The binder covers one broad face of the target, a DUF736 domain-containing protein from Bradyrhizobium. Most of that face is made of β-strands, and loops form its rim. It is chemically mixed: lysines give one side a positive charge, tyrosine, tryptophan and aliphatic side chains line the middle, and the loops offer polar groups and exposed backbone. The binder is a minibinder of 86 residues that lies against this face mainly through its third helix, with help from the first helix, the loop after it, and the C-terminal part of the chain.

Nothing here has been measured: the structures are computed, and the effect of each mutation is inferred from the score a structure prediction model gives the interface.

Target sequence: MATIGNFTVNGNGFVGTVKTLALGTVKTKIVPAERTSDKAPDYRIFAGANIEFGAMWKKKSQDTGREYHSVKLDDPSFPAPIYATLVEVDGEEGHSLIWSRPSRD

Starting design: SAEIAREERAEYERYAQAIDEGREEDLTLDQALVFLRLAKRLGPAVADQAWQMAFVVWFHRRGPAAEPGYDYENDPDFRRLRRALQ

Here is the predicted structure of the unmutated complex.
């Protein structure tokens, strides 16, 4: 697994960065969204001021009962969507965006 | 046969859609295993994408770990899913 972003709680959302070789370091805001259906995301994810490139859902782990967030990043420039999880780090306000490399022989 | 291939693609797409809509809790780990096996038959690019999605299903089951330093790479279910693509 790899950390591809770091965030802190900011109001009802999160602020931080997404960091990959292709994207570089991207200042990122995660903003609560009004859910219009049970399929709609709980948050929308923005690069800079207004470039939306992701969605996030609040989740609770089945085995541990701990809260985390499921993240999808998508943009026309990506070869494919990125699926990741936002998890609390040991510390009050730190959250890491983690991604698992595809298995190859 | 063309009908079997069409049915397998439809099953793959149903699982993929659930995960894409943030509904990974609707899949069991056994269904994630089937999903990965279907993806492997559809090609390596599909398999790479399917792994990321299956990890989300696994994480719903096991993560975040309550134990400091939990070794996700040695989790039996994580390894079972990994082997589906090998």
């Amino acid at each position: 697994m790899a950390t591809i972003g770091n965030f802190t709680v900011n109001g009802n959302g999160f602020v931080g960065t997404v960091k990959t070789l292709a994207l570089g370091t991207v200042k990122t805001k995660i903003v609560p969204a009004e859910r219009t259906s049970d399929k709609a995301p709980d948050y929308r994810i923005f690069a800079g001021a207004n470039i939306e490139f992701g969605a996030m859902w609040k989740k609770k782990s089945q085995d541990t009962g701990r809260e985390y967030h499921s993240v999808k990043l998508d943009d026309p420039s990506f070869p494919a969507p990125i699926y990741a999880t936002l998890v609390e780090v040991d510390g009050e306000e730190g959250h890491s965006l983690i991604w698992s490399r595809p298995s190859r022989d | 046969s063309a009908e079997i291939a069409r049915e397998e693609r439809a099953e793959y797409e149903r699982y993929a859609q659930a995960i894409d809509e943030g509904r990974e809790e609707d899949l069991t780990l056994d269904q994630a295993l089937v999903f990965l096996r279907l993806a492997k038959r559809l090609g390596p690019a599909v398999a790479d994408q399917a792994w990321q999605m299956a990890f989300v299903v696994w994480f719903h089951r096991r993560g975040p770990a309550a134990e400091p330093g939990y070794d996700y790479e040695n989790d039996p279910d994580f390894r079972r899913l990994r082997r589906a693509l090998q």

In the starting design, Asp20, Glu24 and Glu25 of the binder face Lys72 and Lys59 of the target. Along helix 3, Trp51, Gln52, Phe55 and Phe59 cross the middle of the face, and His60, Arg61 and Arg62 reach the target loop around Gln62 and Asp63. Arg82, in helix 4, holds the far edge near Arg101. Each variant below is compared with the parent, the best design up to that point.

### Variant 1: E25F

Glu25 sits in the loop after helix 1, where its side chain forms a salt bridge with target Lys59. E25F replaces that acid with a large, uncharged aromatic ring. The mutation is predicted to destabilize the complex strongly, and the parent stays as it was. The model no longer places the binder with any confidence, so there are no new contacts to read. A likely reason is that phenylalanine cannot pair with the lysine's positive charge.

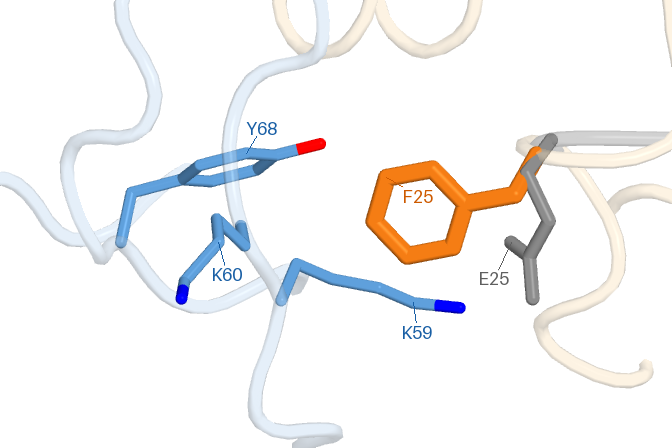
Close-up of E25F laid onto the parent's pose, with the old side chain in gray, the new one in orange, and target residues Lys59, Lys60 and Tyr68 in blue. Here and below, any dashes link polar atoms that lie close in one sampled model; the text counts only contacts that most of the models share.

### Variant 2: E24F+E25D

Two neighboring loop residues change together. In the parent, Glu24 forms a salt bridge with target Lys59 and a hydrogen bond to Ser70, while Glu25 forms its own salt bridge with Lys59. E24F removes an acid, whereas E25D keeps the charge on a shorter side chain. By the score, this variant is far inferior to the parent, which is retained. Again the predicted binding pose is unreliable. Loss of the charge at position 24 may contribute, but the pair does not show which mutation is responsible.

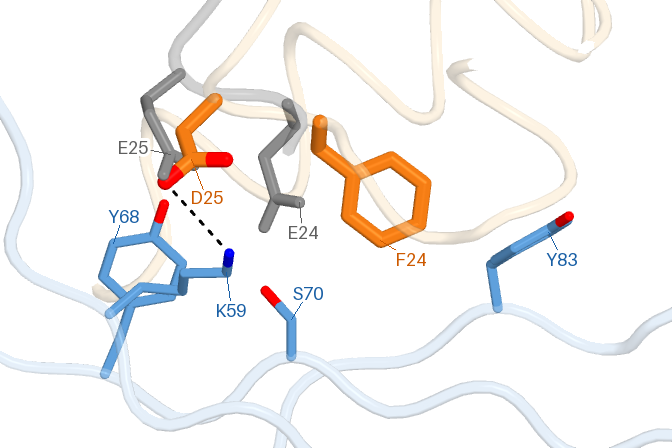
Close-up of E24F+E25D, with target residues Lys59, Tyr68, Ser70 and Tyr83.

### Variant 3: E24H+R61N

Here the same Glu24, with its contacts to target Lys59 and Ser70, becomes histidine. At the other end of the interface, Arg61 in helix 3 becomes asparagine. Arg61 packs against target Gln62 and hydrogen-bonds to it, and its backbone pairs with the backbone of Asp63. The complex is predicted to be strongly destabilized, and neither mutation is kept. No dependable pose emerges. Both replacements weaken a charged side chain's reach or charge, which may matter, but their effects cannot be separated.

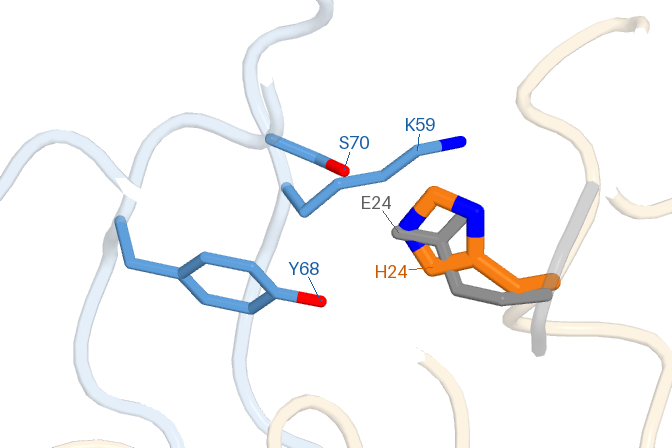
Close-up of the E24H mutation, with target residues Lys59, Tyr68 and Ser70.

### Variant 4: E24R+F59Q

E24R reverses the charge beside target Lys59. F59Q changes the middle of helix 3, where Phe59 packs against target Tyr68, Thr85, Val87 and Ile98, to a polar side chain. The score hardly separates this variant from the parent, so the parent remains. Arg24 still hydrogen-bonds to Ser70 and packs along Lys59 despite the like charges, while Gln59 makes only slight contact with Tyr68 and Thr85. The binder also shifts: Trp51 and Phe55 gain contacts at Pro102 and Arg104, while Asp20, Asp48 and Gln49 each lose one. These gains may offset the losses.

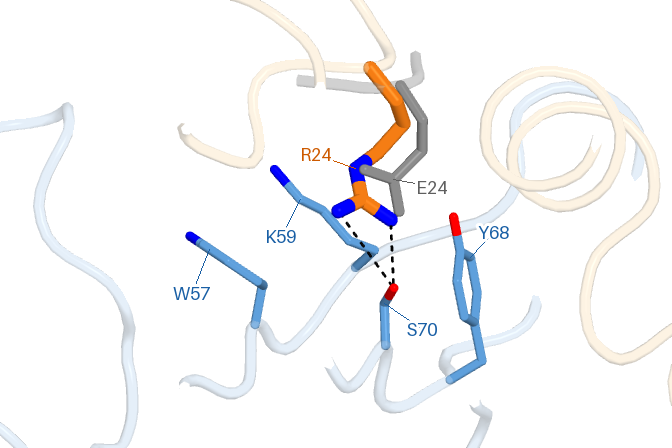
Close-up of the E24R mutation, with target residues Trp57, Lys59, Tyr68 and Ser70.

### Variant 5: E24D+F59D

E24D shortens the acid that meets target Lys59 and Ser70 but keeps its charge. F59D puts a negative charge where Phe59 packs against Tyr68, Thr85, Val87 and Ile98. This combination is predicted to destabilize the complex severely, and the parent is unchanged. The model offers no trustworthy pose. A charge set among largely nonpolar neighbors is a plausible cause, though the pair leaves a share for E24D open.

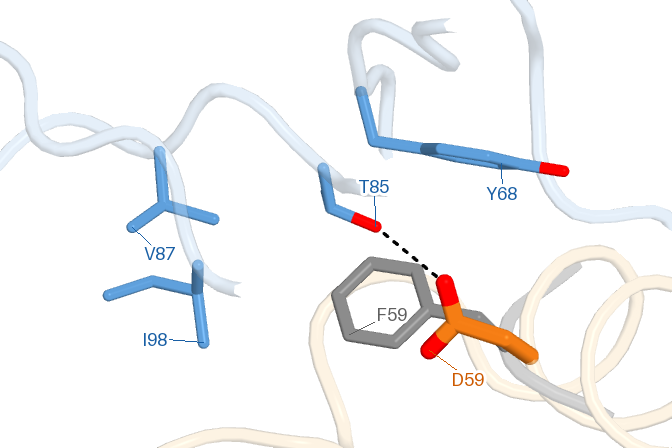
Close-up of the F59D mutation, with target residues Tyr68, Thr85, Val87 and Ile98.

### Variant 6: R62G

Arg62, near the end of helix 3, forms a salt bridge with target Asp63. R62G removes the whole side chain. The variant is predicted to be neutral, and the arginine stays in the parent. Gly62 lies only lightly against Ser61 and Asp63, and two nearby backbone hydrogen bonds, from Arg61 and Gly63, disappear. Across the interface, Glu21 gains a backbone hydrogen bond to Trp57, and Glu24 gains contacts with Lys59 and Tyr68. The salt bridge therefore seems to add little to the score, perhaps because other contacts make up for it.

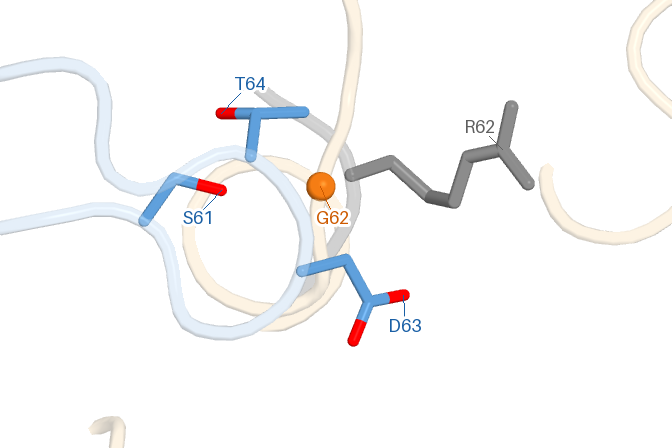
Close-up of R62G, with target residues Ser61, Asp63 and Thr64.

### Variant 7: R23Y+F55W

Arg23, in the loop after helix 1, lies at the edge of target Lys59 with little contact. Phe55, in helix 3, packs against Met1 and Ser100. R23Y and F55W introduce two aromatic side chains, the second larger than the one it replaces. The variant is inferior by the score, and neither mutation is adopted. Tyr23 packs on Lys39, and Trp55 spreads over Met1, Ala84, Thr85, Ile98, Trp99 and Ser100. Yet the salt bridges from Glu24 to Lys59 and from Asp48 to Arg104 are lost, as is Gln49's hydrogen bond to the backbone of Pro81. The added packing may not repay those polar losses.

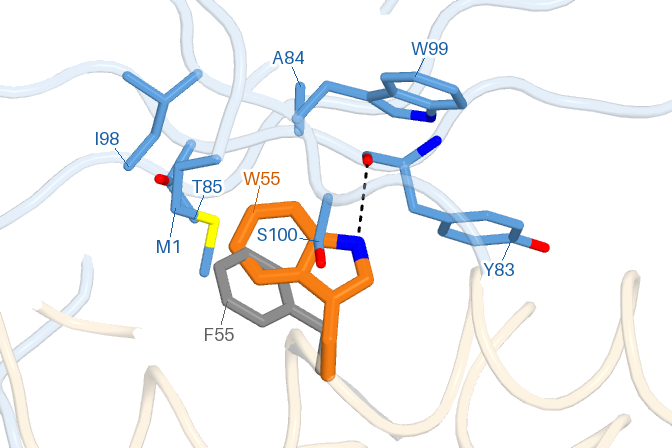
Close-up of the F55W mutation, with target residues Met1, Tyr83, Ala84, Thr85, Ile98, Trp99 and Ser100.

### Variant 8: E24K+R61E

Both mutations reverse a charge. Glu24 pairs with target Lys59 and hydrogen-bonds to Ser70; Arg61 contacts Gln62 and lies beside Asp63. With lysine at 24 and glutamate at 61, each new side chain has the same charge as a target residue nearby. The complex is predicted to be far less stable, and the parent is kept. Its pose cannot be assigned reliably. Repulsion at one or both sites is a reasonable inference, but which site matters more is unresolved.

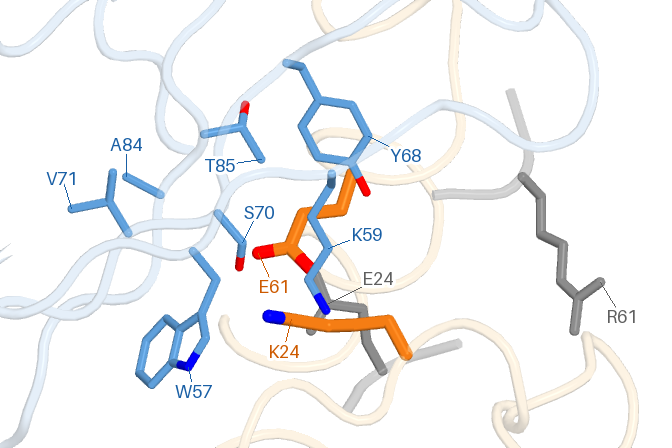
Close-up of E24K+R61E laid onto the parent's pose, with target residues including Lys59, Tyr68, Ser70 and Val71.

### Variant 9: Q17R

Gln17 lies in helix 1 and has no lasting contact with the target. Q17R exchanges a neutral polar side chain for a longer, positively charged one. This variant is superior by the score and becomes the new parent, so Arg17 is carried forward. The arginine does not settle on the target either; the only listed gain is Glu24 packing against Lys59. The contacts do not explain the improvement.

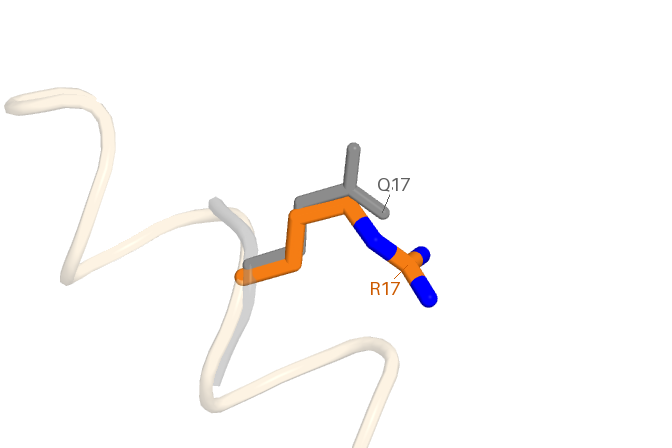
Close-up of Q17R, where no target residue is close enough to be drawn.

### Variant 10: F59W+Y72S

In the new parent, Phe59 packs against target Tyr68, Thr85 and Val87, and Tyr72, in the loop after helix 3, packs against Met1. F59W enlarges the first ring, while Y72S cuts the second side chain down to a small polar one. The pair is predicted to destabilize the complex, and the parent keeps both original residues. Trp59 holds its earlier contacts and adds Met1, but Ser72 scarcely meets Met1 and Pro64 no longer packs on Tyr68. The lost packing may outweigh the gain, although the pair does not isolate either mutation.

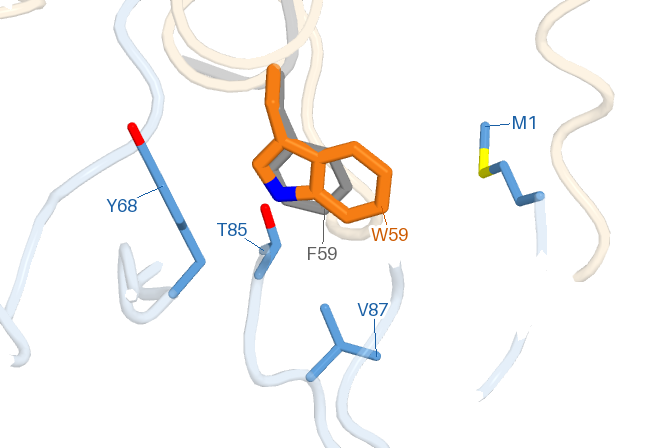
Close-up of the F59W mutation, with target residues Met1, Tyr68, Thr85 and Val87.

### Variant 11: Q52E+R62F

Gln52, in the middle of helix 3, hydrogen-bonds to the backbone of target Tyr83 and to the side chain of Trp99, and packs against both. Arg62 forms the salt bridge with Asp63. Q52E adds a negative charge; R62F removes a positive one and adds a ring. By the score, the variant falls far below the parent, which is retained. Glu52 nevertheless keeps all the contacts listed for Gln52, and Phe62 merely skims Ser61 and Asp63. Losing the salt bridge is not a sufficient explanation, since R62G is neutral in the earlier parent. The contacts leave this result unexplained.

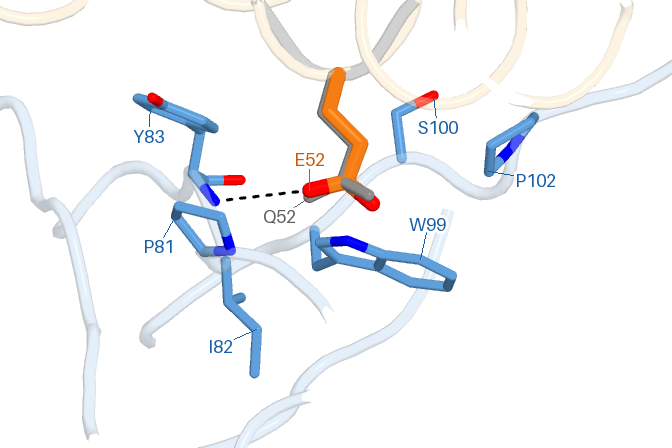
Close-up of the Q52E mutation, with target residues Pro81, Ile82, Tyr83, Trp99, Ser100 and Pro102.

### Variant 12: V56L+F59V

Val56 and Phe59 lie one turn apart on helix 3. Val56 only grazes target Tyr68, Ser70, Tyr83 and Ala84, while Phe59 packs against Tyr68, Thr85 and Val87. V56L enlarges one side chain and F59V shrinks the other. Together they are predicted to stabilize the complex, and both enter the new parent. Leu56 now packs on Tyr83, and Val59 keeps Tyr68 and Thr85 but gives up Val87. Glu24 also stops packing on Lys59. The redistribution of bulk may suit this surface better, but the credit belongs to the pair.

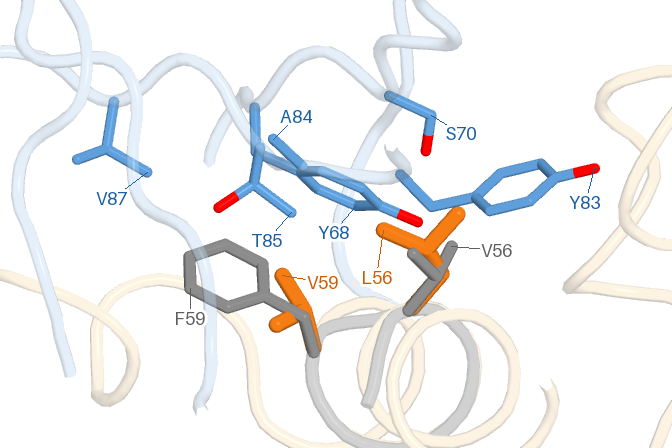
Close-up of V56L+F59V, with target residues Tyr68, Ser70, Tyr83, Ala84, Thr85 and Val87.

### Variant 13: L56K+V59I

The same two positions change again. Leu56 packs on target Tyr83; Val59 packs on Tyr68 and Thr85. L56K introduces a long, charged side chain, and V59I a slightly larger aliphatic one. The score rates this variant superior, so Lys56 and Ile59 replace Leu56 and Val59 in the parent. Lys56 still packs on Tyr83 and adds hydrogen bonds to Ser70 and to the backbone of Val71. Ile59 packs on Tyr68 alone. Elsewhere, Phe55 reaches Ile98, Pro64 and Ala66 gain backbone hydrogen bonds to Arg66 and Asp90, and Phe78 leaves Met1. The lysine's new polar contacts are a likely contributor, though V59I is not tested apart from them.

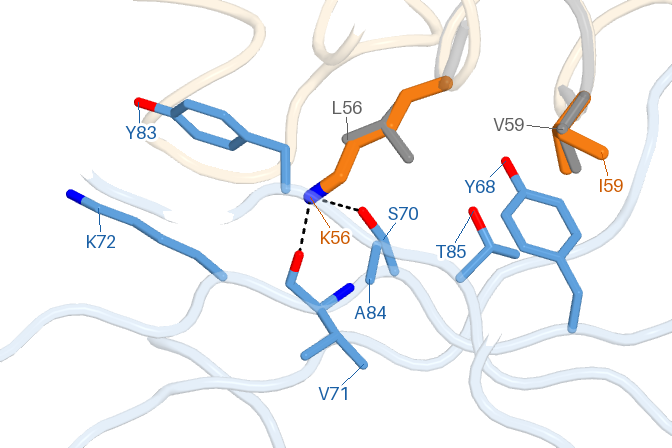
Close-up of L56K+V59I, with target residues including Tyr68, Ser70, Val71, Tyr83 and Thr85.

### Variant 14: R82I

Arg82, in helix 4, hydrogen-bonds to the backbone of target Arg101. R82I substitutes a nonpolar side chain of moderate size. The mutation is predicted to destabilize the complex, and Arg82 is retained. Ile82 packs against Ser103 but has no side-chain group able to form the old hydrogen bond, which probably contributes to the loss. Asp48 also leaves Pro102, and the backbone hydrogen bonds of Pro64 and Ala66 disappear, despite new packing by Trp51, Lys56 and His60.

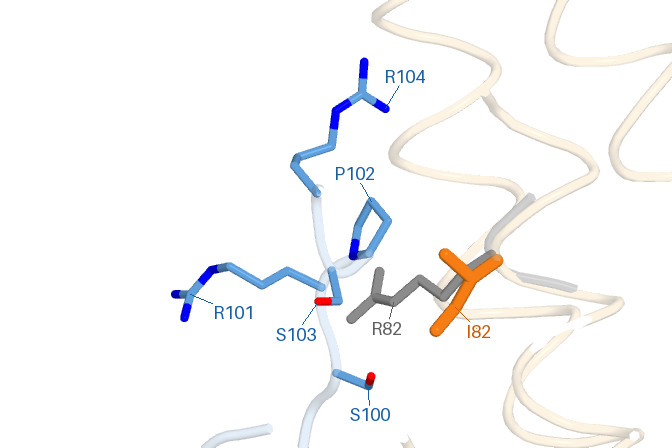
Close-up of R82I, with target residues Ser100, Arg101, Pro102, Ser103 and Arg104.

### Variant 15: H60F+R62Y

His60, in helix 3, is richly connected: its side chain hydrogen-bonds to Tyr68 and to the backbone of Lys60, while its own backbone bonds to Ser61 and Gln62. Arg62 forms the salt bridge with Asp63. H60F and R62Y keep or introduce aromatic rings but remove the histidine's polar ring atoms and the arginine's charge. The variant is far inferior by the score, so the parent stands. The model finds no pose it can support. Because phenylalanine's side chain cannot form either of the histidine's hydrogen bonds, H60F is a plausible cause, but R62Y is not excluded.

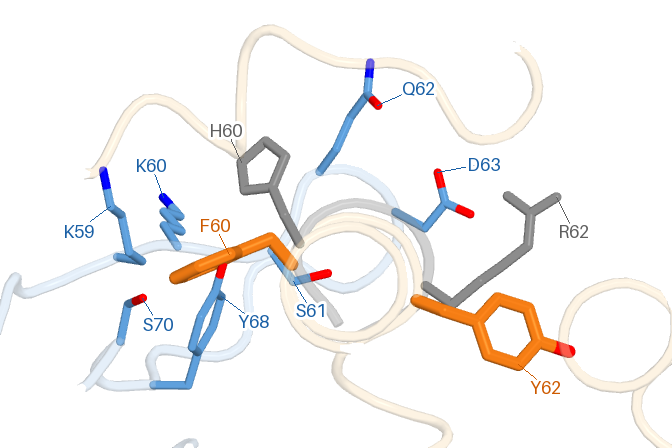
Close-up of H60F+R62Y laid onto the parent's pose, with target residues including Lys60, Ser61, Gln62, Asp63 and Tyr68.

### Variant 16: E7R+E25D

Glu7, in helix 1, has no steady contact with the target, and Glu25 forms its salt bridge with Lys59. E7R reverses a charge away from the interface; E25D shortens the acid within it. No meaningful change is predicted, and the parent keeps both glutamates. Arg7 remains clear of the target, and Asp25 preserves the salt bridge, although Glu24 loses its hydrogen bond to Tyr68. The retained negative charge at position 25 may explain why this shorter side chain is tolerated.

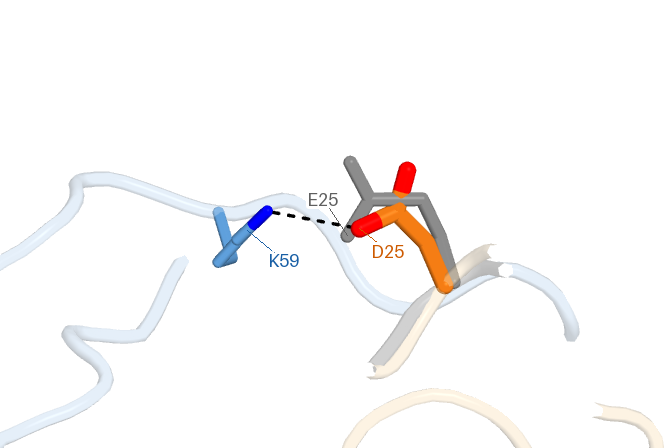
Close-up of the E25D mutation, with target residue Lys59.

### Variant 17: F55Q+H60T

Phe55 packs against target Met1, Ile98 and Ser100 in the current parent, and His60 holds its hydrogen bonds to Lys60, Ser61, Gln62 and Tyr68. F55Q makes the first site polar; H60T places a small polar side chain at the second. The complex is predicted to be strongly destabilized, and neither mutation is carried forward. Gln55 retains only a hydrogen bond to Ser100, and Thr60 contacts Gln62 and Tyr68 through its backbone alone. Lost nonpolar packing at 55 and lost side-chain bonding at 60 both fit the result, without a way to divide the blame.

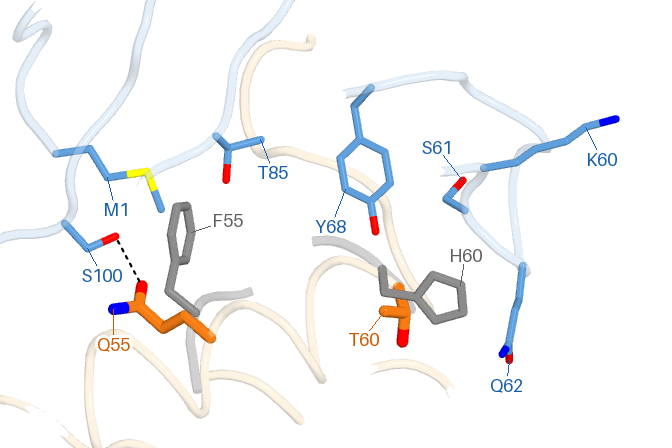
Close-up of F55Q+H60T, with target residues including Met1, Lys60, Gln62, Tyr68 and Ser100.

### Variant 18: F55Y

Phe55 is changed alone this time, from the same packing against Met1, Ile98 and Ser100. F55Y keeps the aromatic ring and adds a hydroxyl group. Even so, the variant is far inferior by the score, and Phe55 remains. Tyr55 still packs on Met1 and Ser100 but loses Ile98; backbone hydrogen bonds from Pro64 and Ala66 also vanish, as does Pro68's packing on Val89. The added polar group probably fits poorly beside nonpolar neighbors.

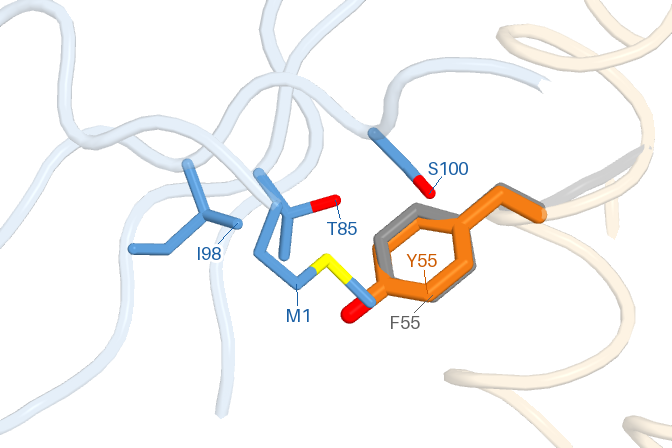
Close-up of F55Y, with target residues Met1, Thr85, Ile98 and Ser100.

### Variant 19: F55Y+R61E

This variant joins F55Y, at the site that packs on Met1, Ile98 and Ser100, with R61E, where Arg61 contacts Gln62 and its backbone pairs with that of Asp63. It is predicted to destabilize the complex strongly, leaving the parent unchanged. Unlike F55Y alone, it yields no reliable pose. F55Y is enough to account for a poor score; the negative charge of Glu61 near Asp63 may add to the problem, but its separate effect is unknown.

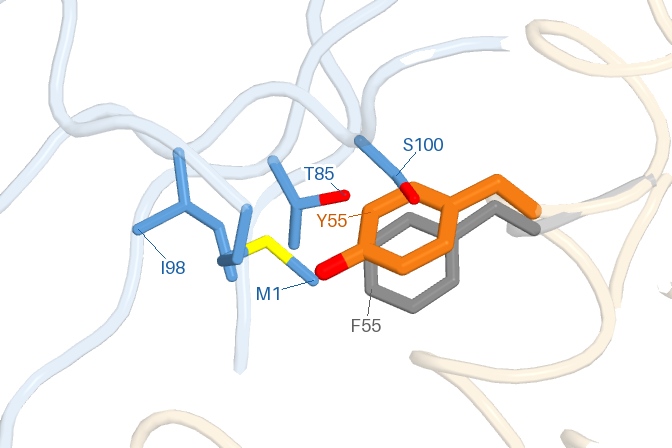
Close-up of the F55Y mutation laid onto the parent's pose, with target residues Met1, Thr85, Ile98 and Ser100.

### The final design

The best design overall is the parent that emerges from variant 13. It differs from the starting design by Q17R, V56K and F59I, and is far superior to it by the score.

Final design: SAEIAREERAEYERYARAIDEGREEDLTLDQALVFLRLAKRLGPAVADQAWQMAFKVWIHRRGPAAEPGYDYENDPDFRRLRRALQ

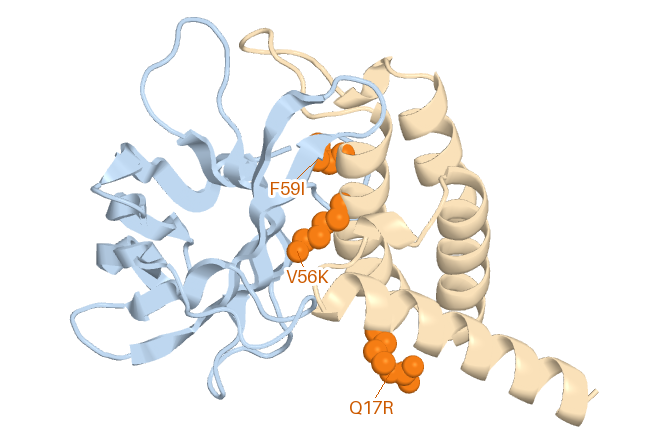
The whole final complex, with the target in pale blue, the binder in pale orange, and the side chains that differ from the starting design as orange spheres.

### What this target wants from a binder

The predictions favor a binder that meets the target's lysines with acids, fills the middle of the face with well-sized nonpolar groups, and keeps specific hydrogen bonds at the edges.

Near Lys59, position 25 calls for a negative charge: phenylalanine alone fares far worse, while aspartate, tested with E7R, is neutral. Position 24 is less clear, since it never changes alone and arginine is tolerated alongside F59Q.

Position 55 favors phenylalanine. Tyrosine alone is strongly unfavorable, and tryptophan and glutamine both appear in inferior pairs. At position 59, valine and isoleucine occur in the improved designs, so a moderate aliphatic side chain looks suitable. Aspartate there is best avoided, with the caution that it was paired with E24D. At position 56, a long side chain that packs on Tyr83 is favored, and lysine can also reach Ser70 and Val71, though these gains are shared with position 59.

At the edges, Arg82 is worth keeping for its hydrogen bond to the backbone of Arg101. His60, Arg61 and Gln52 also look worth preserving, but every mutation there came with another. Arg62 appears dispensable, since glycine is neutral, yet bulky aromatic replacements appear only in failing pairs. Trp51 and Asp20 make several contacts but were never varied, so their importance remains untested. Finally, Q17R is a reminder that a mutation away from the interface can improve the prediction without a visible reason.